Scientist: The target is a DUF1292 domain-containing protein from Paenibacillus, with this sequence: MTEQNSSQELKEVHIQQAQMTRDENGAYLGQVVFGVDGQSSIYEITFHSKKGKEWDYSLHFAGEPRLEEEMLQMDSWIEENDDLFDYLLDAAWSKLPE

The starting design is a 93-residue minibinder: SRERYEFRGRVLELMDEEERRVLDSFLEIFFLMQERSPNFEEMRRRVRRAVLEGEEEENGDLSVVFERVEEGGKPKFTLTITFEGQTYVFRER

Here is the predicted structure of the unmutated complex.
Amino acid sequence: MTEQNSSQELKEVHIQQAQMTRDENGAYLGQVVFGVDGQSSIYEITFHSKKGKEWDYSLHFAGEPRLEEEMLQMDSWIEENDDLFDYLLDAAWSKLPE
Amino acid sequence: SRERYEFRGRVLELMDEEERRVLDSFLEIFFLMQERSPNFEEMRRRVRRAVLEGEEEENGDLSVVFERVEEGGKPKFTLTITFEGQTYVFRER
């Protein structure tokens, strides 16, 4: 797994809130609110996994809604950048209660 | 190849079982995200009506688009919901 230090792009991403919970079936639901240097946009990514191995995610604006094009660019960045995805997921995972 | 389903008609009948299962999974996530919203039941009803019955809303503030793209012989699925000016994008990783 690539460390955070190996990607200078991750230094531009700032975690504002993170959480992870489990539902009654043991599935994981995580949420991370984050900002990016040079953007006024605030994003929320929601992670979902039945067993904690394969993940789906969703993206939306956490603050004021902005242009769809901005969301599509963020989606593309996360889709193409495993280190960014892992950084966000690890932030949520670290908040999982015992 | 690329298939795009915009829910303005009876689109579910055109989708295969894998597409329907993925769509249902994404919608489940969306509803989990929204369940604490004060208007959750109304929102849930509107989304299900658009997807299951293909009815277009009069004011047009809801859009649901499901896409399948083949990359390297593997399907990749995306759901985009635009609702009340907000954009939600769903993907499998």

Where do they meet?

Colleague: The target offers a strand running through W55, D56, Y57, S58, L59 and H60, with T46 and H48 nearby, and a helical surface carrying M71 and the acidic D75, E79 and D82. The binder's fourth strand pairs with that strand, while its first helix lies over target H48 and D56. Every structure here, and every gain, loss or tie, is computed rather than measured.

Scientist: How does S25D, in the binder's first helix, affect affinity?

Colleague: It has no discernible effect on predicted affinity. Binder S25 only grazes target D56, and the aspartate makes no lasting contact, so there seems to be little to lose. The starting design remains the running best.

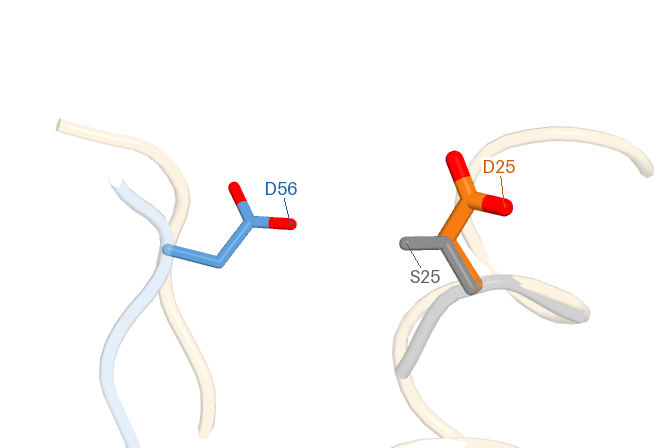
S25D beside target D56, with the old side chain in gray, the new one in orange and target residues in blue. These views use one predicted model apiece and draw its polar contacts as dashes; the text counts only contacts that most of the models share.

Scientist: What does R91L, in the fourth strand, do to binding?

Colleague: It weakens predicted binding severely. Binder R91 makes a backbone hydrogen bond with target Y57, lies against Y57, D75 and E79, and forms a salt bridge with D75. With leucine, the binder can't be placed reliably. A greasy, uncharged side chain probably suits those carboxylates poorly.

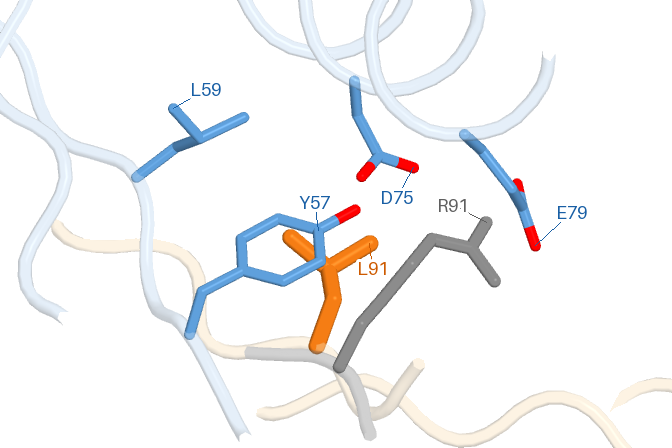
R91L with target Y57, L59, D75 and E79.

Scientist: Would E92P, next along the strand, help or hurt?

Colleague: It is predicted to hurt. Binder E92 sits near the like charge of target D56. Proline removes that repulsion but only brushes target W55, D56 and Y57, while binder R93 gains contact with W55. Proline lacks a backbone NH and restricts the chain, so the cost may lie in strand geometry.

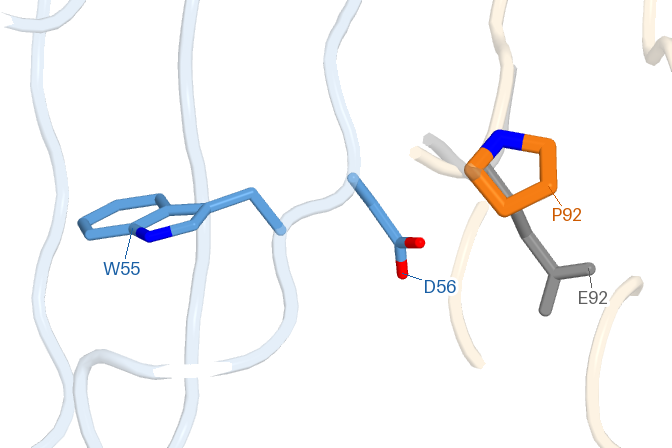
E92P with target W55 and D56.

Scientist: Does Y88E cost us anything?

Colleague: Yes, a great deal of predicted binding is lost. Binder Y88, on the same strand, rests against target H60, and with glutamate no dependable arrangement of the complex emerges. I infer that the broad aromatic ring supplies packing that a flexible acid cannot.

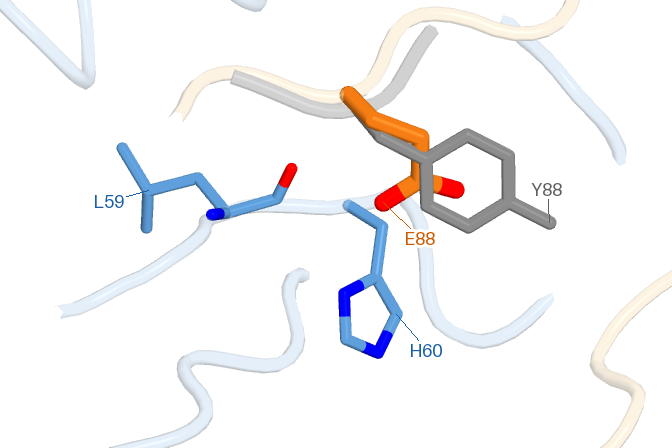
Y88E with target L59 and H60.

Scientist: Does Q86H help or hurt?

Colleague: It hurts badly in the prediction. Binder Q86, early in the fourth strand, touches target H60, F61 and P65 and hydrogen-bonds to the F61 backbone. Histidine keeps only the P65 contact. Its rigid ring may be unable to reach where glutamine does in this design.

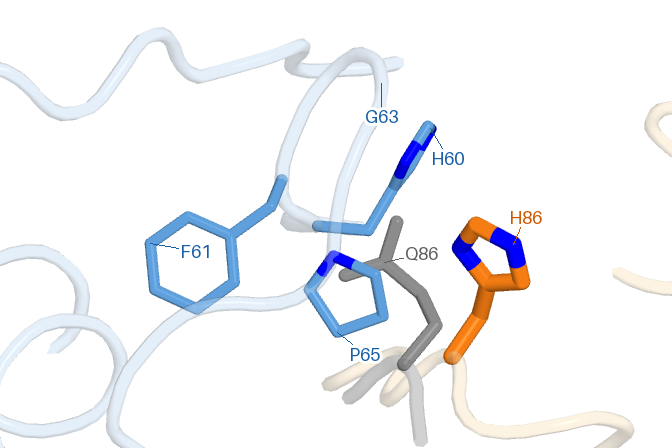
Q86H with target H60, F61, G63 and P65.

Scientist: Does R93E, at the binder's C-terminus, weaken the interaction?

Colleague: Yes, the modelled interaction weakens sharply. Binder R93 forms a salt bridge with target D82, lies against D82 and F85, and hydrogen-bonds to the I78 backbone. Glutamate retains only the backbone pairing with target W55. An acid is probably unwelcome beside D82, and it cannot donate hydrogen bonds as arginine does.

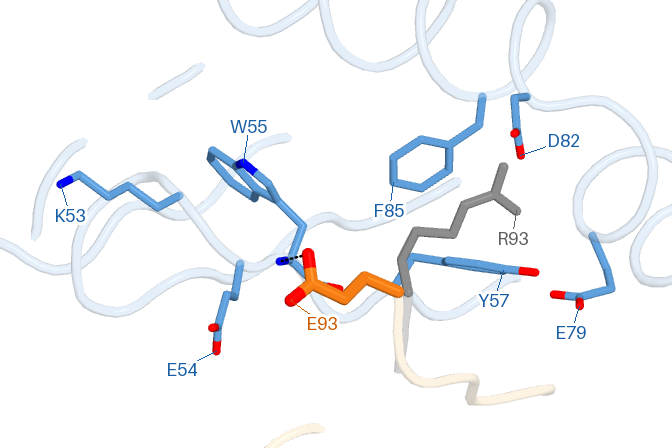
R93E with target K53, E54, W55, Y57, E79, D82 and F85.

Scientist: How does R91K affect affinity?

Colleague: Predicted affinity increases, and this mutant becomes the running best. Lysine keeps the backbone bond to target Y57 and forms salt bridges with both D75 and E79, where arginine bridged only to D75. Binder S25 also gains a hydrogen bond to target D56. Taken with the leucine result, this suggests that positive charge matters here.

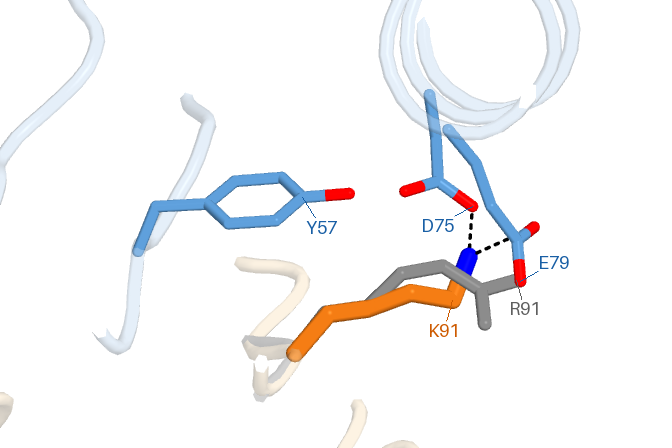
R91K with target Y57, D75 and E79.

Scientist: What does I29L, in the binder's first helix, do to binding?

Colleague: It strengthens predicted binding, so the running best is now R91K/I29L. Binder I29 contacts target H48 and D56. Leucine keeps both and reaches Y57 too, although binder M33 loses touch with target H60. Leucine branches farther from the backbone, which may fit this surface better, and it generally favors helices.

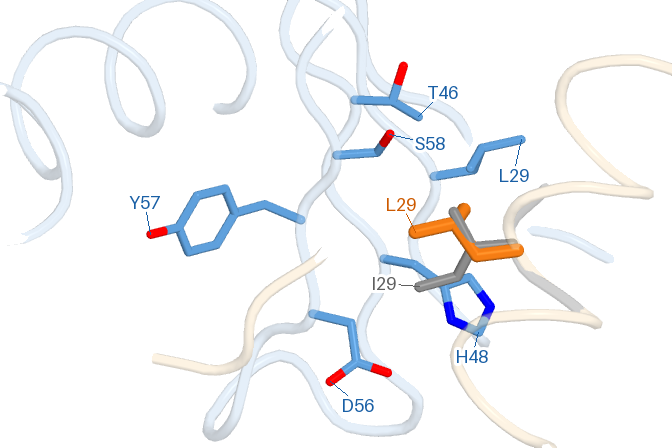
Binder I29L with target L29, T46, H48, D56, Y57 and S58.

Scientist: Would E35P/E92R help or hurt?

Colleague: The pair is predicted to help, and both join the running best. In a binder loop, E35 has no steady contact, and proline just skims target E44 and H60. Binder R92 turns the repulsion with target D56 into a salt bridge. Elsewhere, binder E28 gains contact with target H48, and binder L29 with T46 and S58. Binder Q86 comes away from target H60 and F61, and binder R93 from Y57. The charge reversal is an appealing explanation, but neither substitution appears alone, so neither can take the credit.

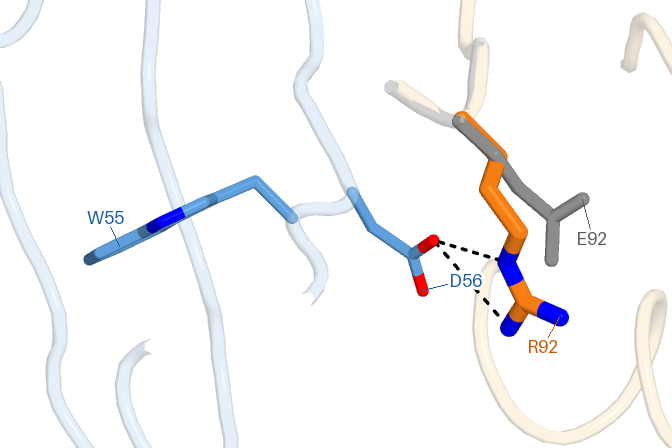
E92R, from the E35P/E92R mutant, with target W55 and D56.

Scientist: Does K76R, in the third strand, cost us anything?

Colleague: No, predicted binding holds, and the running best is unchanged. Binder K76 by now only grazes target E79, while arginine forms a salt bridge with it. Binder K91 already pairs with E79, so another partner may add little.

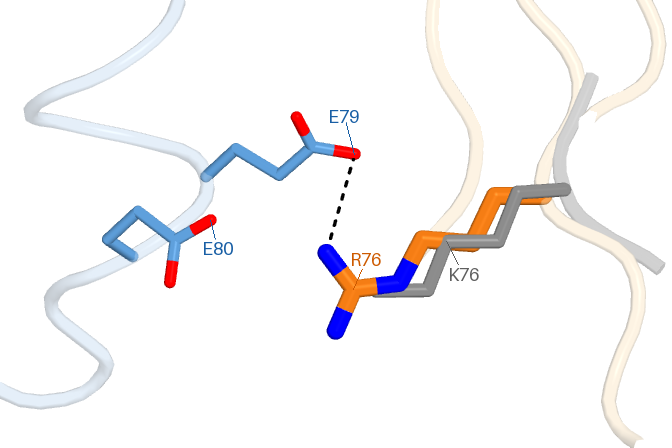
K76R with target E79 and E80.

Scientist: Does going back with K91R help or hurt?

Colleague: Neither, in the prediction, so lysine stays. Arginine now bridges to both target D75 and E79, as lysine does, and binder R92 gains a salt bridge with target E54. Lysine's earlier advantage seems to depend on the surrounding design, perhaps on whether arginine can engage both acids.

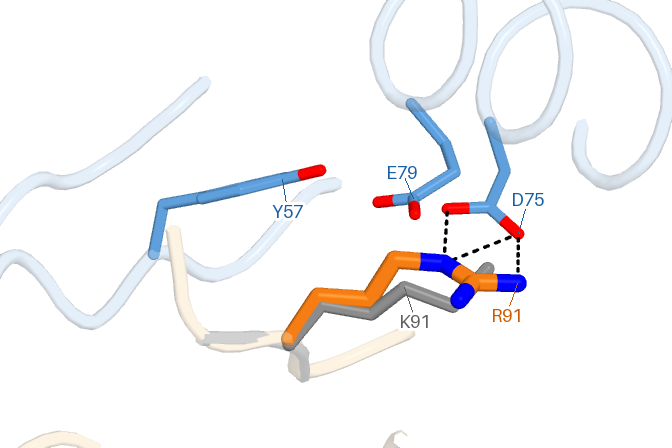
K91R with target Y57, D75 and E79.

Scientist: Does P75A, in the binder's third strand, weaken the interaction?

Colleague: No, the computed interaction is essentially unaffected. Neither proline nor alanine makes steady contact with the target, which probably explains the indifference. We keep proline.

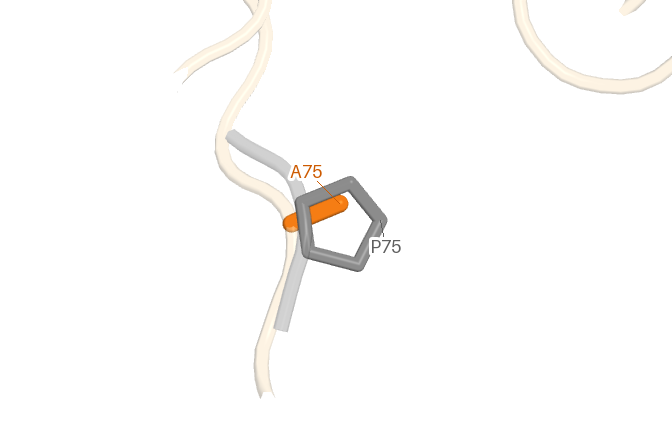
Binder P75A, with no target residue close enough to be drawn.

Scientist: How does Q86H affect affinity in the current running best?

Colleague: This time predicted affinity shows no discernible change, and glutamine stays. Binder Q86 now touches only target P65, and histidine does the same. The contacts with target H60 and F61 that histidine gave up earlier are already gone. A substitution's cost seems to depend on what the old residue is doing in that particular design.

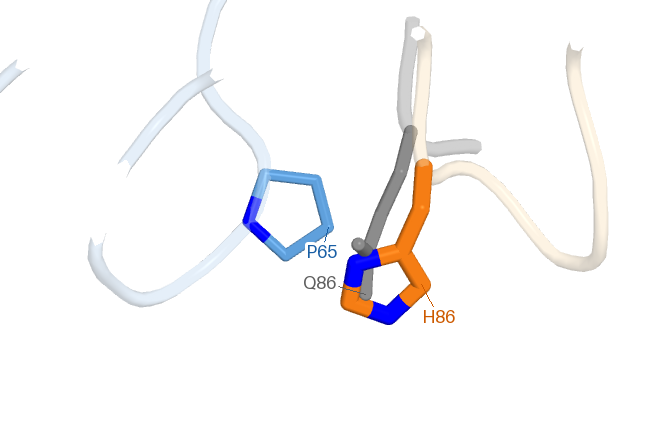
Q86H with target P65.

Scientist: What does K76R/K91R do to binding?

Colleague: Nothing notable; predicted binding holds steady. Binder R76 forms a salt bridge with target E79, and binder R91 preserves lysine's contacts with Y57, D75 and E79. Each substitution is neutral alone, and combining them reveals no benefit, so neither is carried forward.

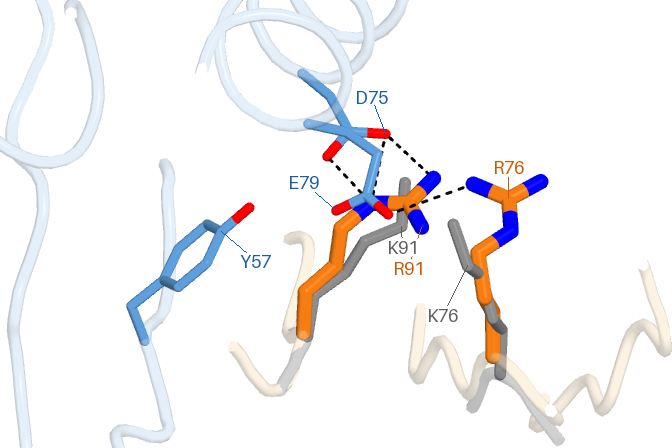
K76R/K91R with target Y57, D75 and E79.

Scientist: Would R36M, in the loop after the first helix, help or hurt?

Colleague: Neither, really, as modelled. Binder R36 hydrogen-bonds to target Q17, while methionine finds no stable contact. That bond apparently contributes little, perhaps because water can replace it. Arginine stays.

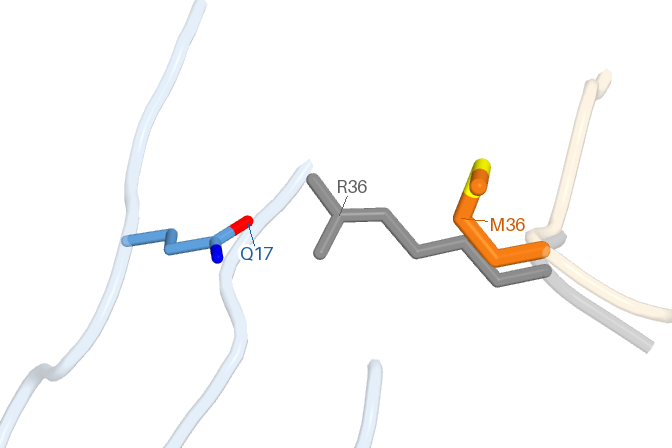
R36M with target Q17.

Scientist: Does R36Q cost us anything?

Colleague: There is no predicted cost, nor a gain to carry forward. Glutamine trades the hydrogen bond for glancing contact with target Q17 and E44. With both a polar and a nonpolar replacement tolerated, this binder position looks permissive.

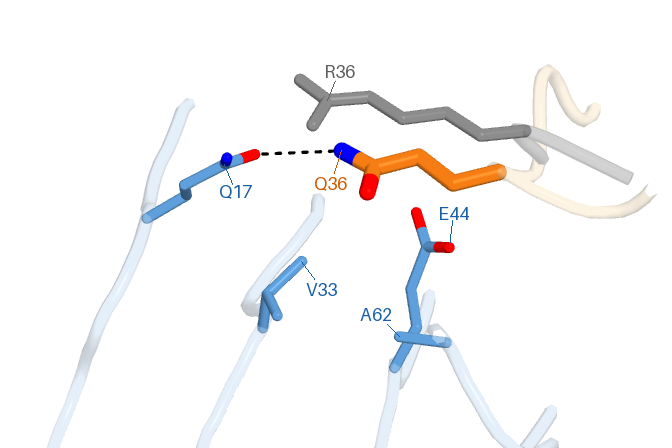
R36Q with target Q17, V33, E44 and A62.

Scientist: Does F90Y, in the fourth strand, help or hurt?

Colleague: Neither, by prediction, so phenylalanine remains. Both rings lie against target S58, and the hydroxyl adds no hydrogen bond to the target. Binder R92 gains a salt bridge with target E54, while binder L32 loses contact with target L29. Those shifts may offset each other, or may simply be minor.

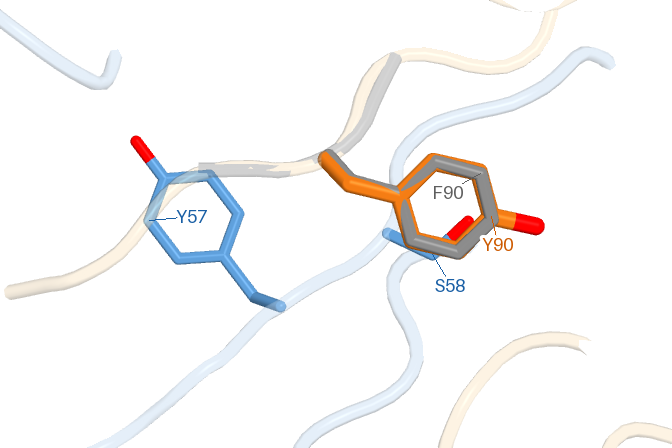
F90Y with target Y57 and S58.

Scientist: Does S25K weaken the interaction?

Colleague: No, the predicted interaction is essentially unaffected, and serine stays. Binder S25 hydrogen-bonds to target D56, whereas lysine loses that bond and sits near the like charge of target K50. Both changes look unfavorable, so the contacts don't explain the tie.

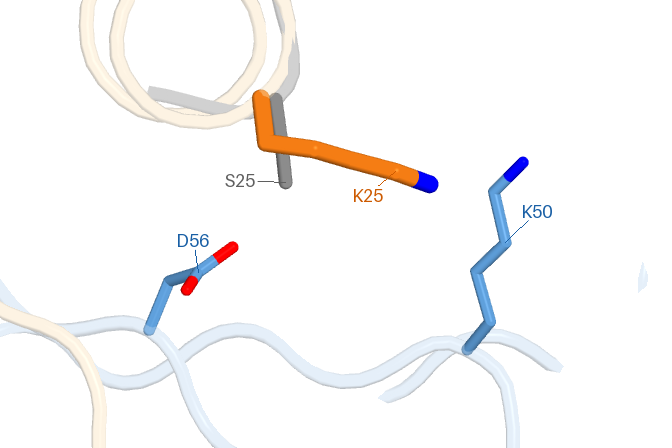
S25K with target K50 and D56.

Scientist: Which design is best overall?

Colleague: The one carrying I29L/E35P/R91K/E92R. It is predicted to bind far better than the start, with a confidently modelled interface: SRERYEFRGRVLELMDEEERRVLDSFLELFFLMQPRSPNFEEMRRRVRRAVLEGEEEENGDLSVVFERVEEGGKPKFTLTITFEGQTYVFKRR

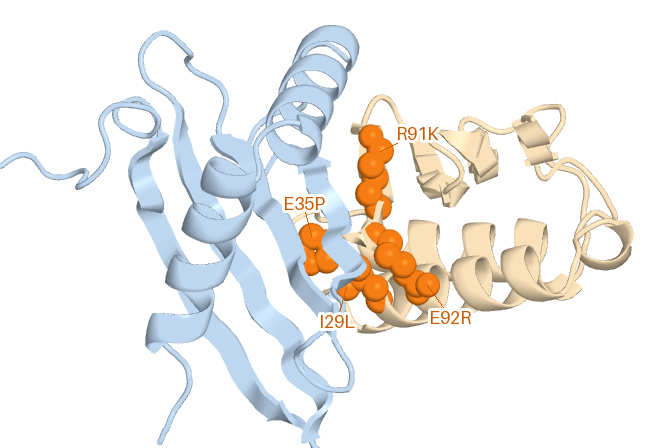
The final complex, with the target in pale blue, the binder in pale orange and the side chains that differ from the start as orange spheres.

Scientist: So what does this target want from a binder?

Colleague: The predictions favor an intact edge strand, with the backbones of binder V89, K91 and R93 pairing with target L59, Y57 and W55. They favor positive side chains facing the target's acids: lysine or arginine at binder 91 for D75 and E79, and arginine at 93 for D82. Arginine at binder 92 complements target D56, though its predicted gain comes only together with P35.

For packing, they favor tyrosine at binder 88 against target H60 and leucine at binder 29 against T46, H48 and the paired strand. Either aromatic tried at binder 90 serves. Glutamine at binder 86 seems to matter when it reaches target H60 and F61, while binder 25, 36, 75 and 76 tolerate the changes tried.

The predictions argue against leucine at binder 91, proline at 92 and glutamate at 88 or 93, and they do not reward every extra salt bridge.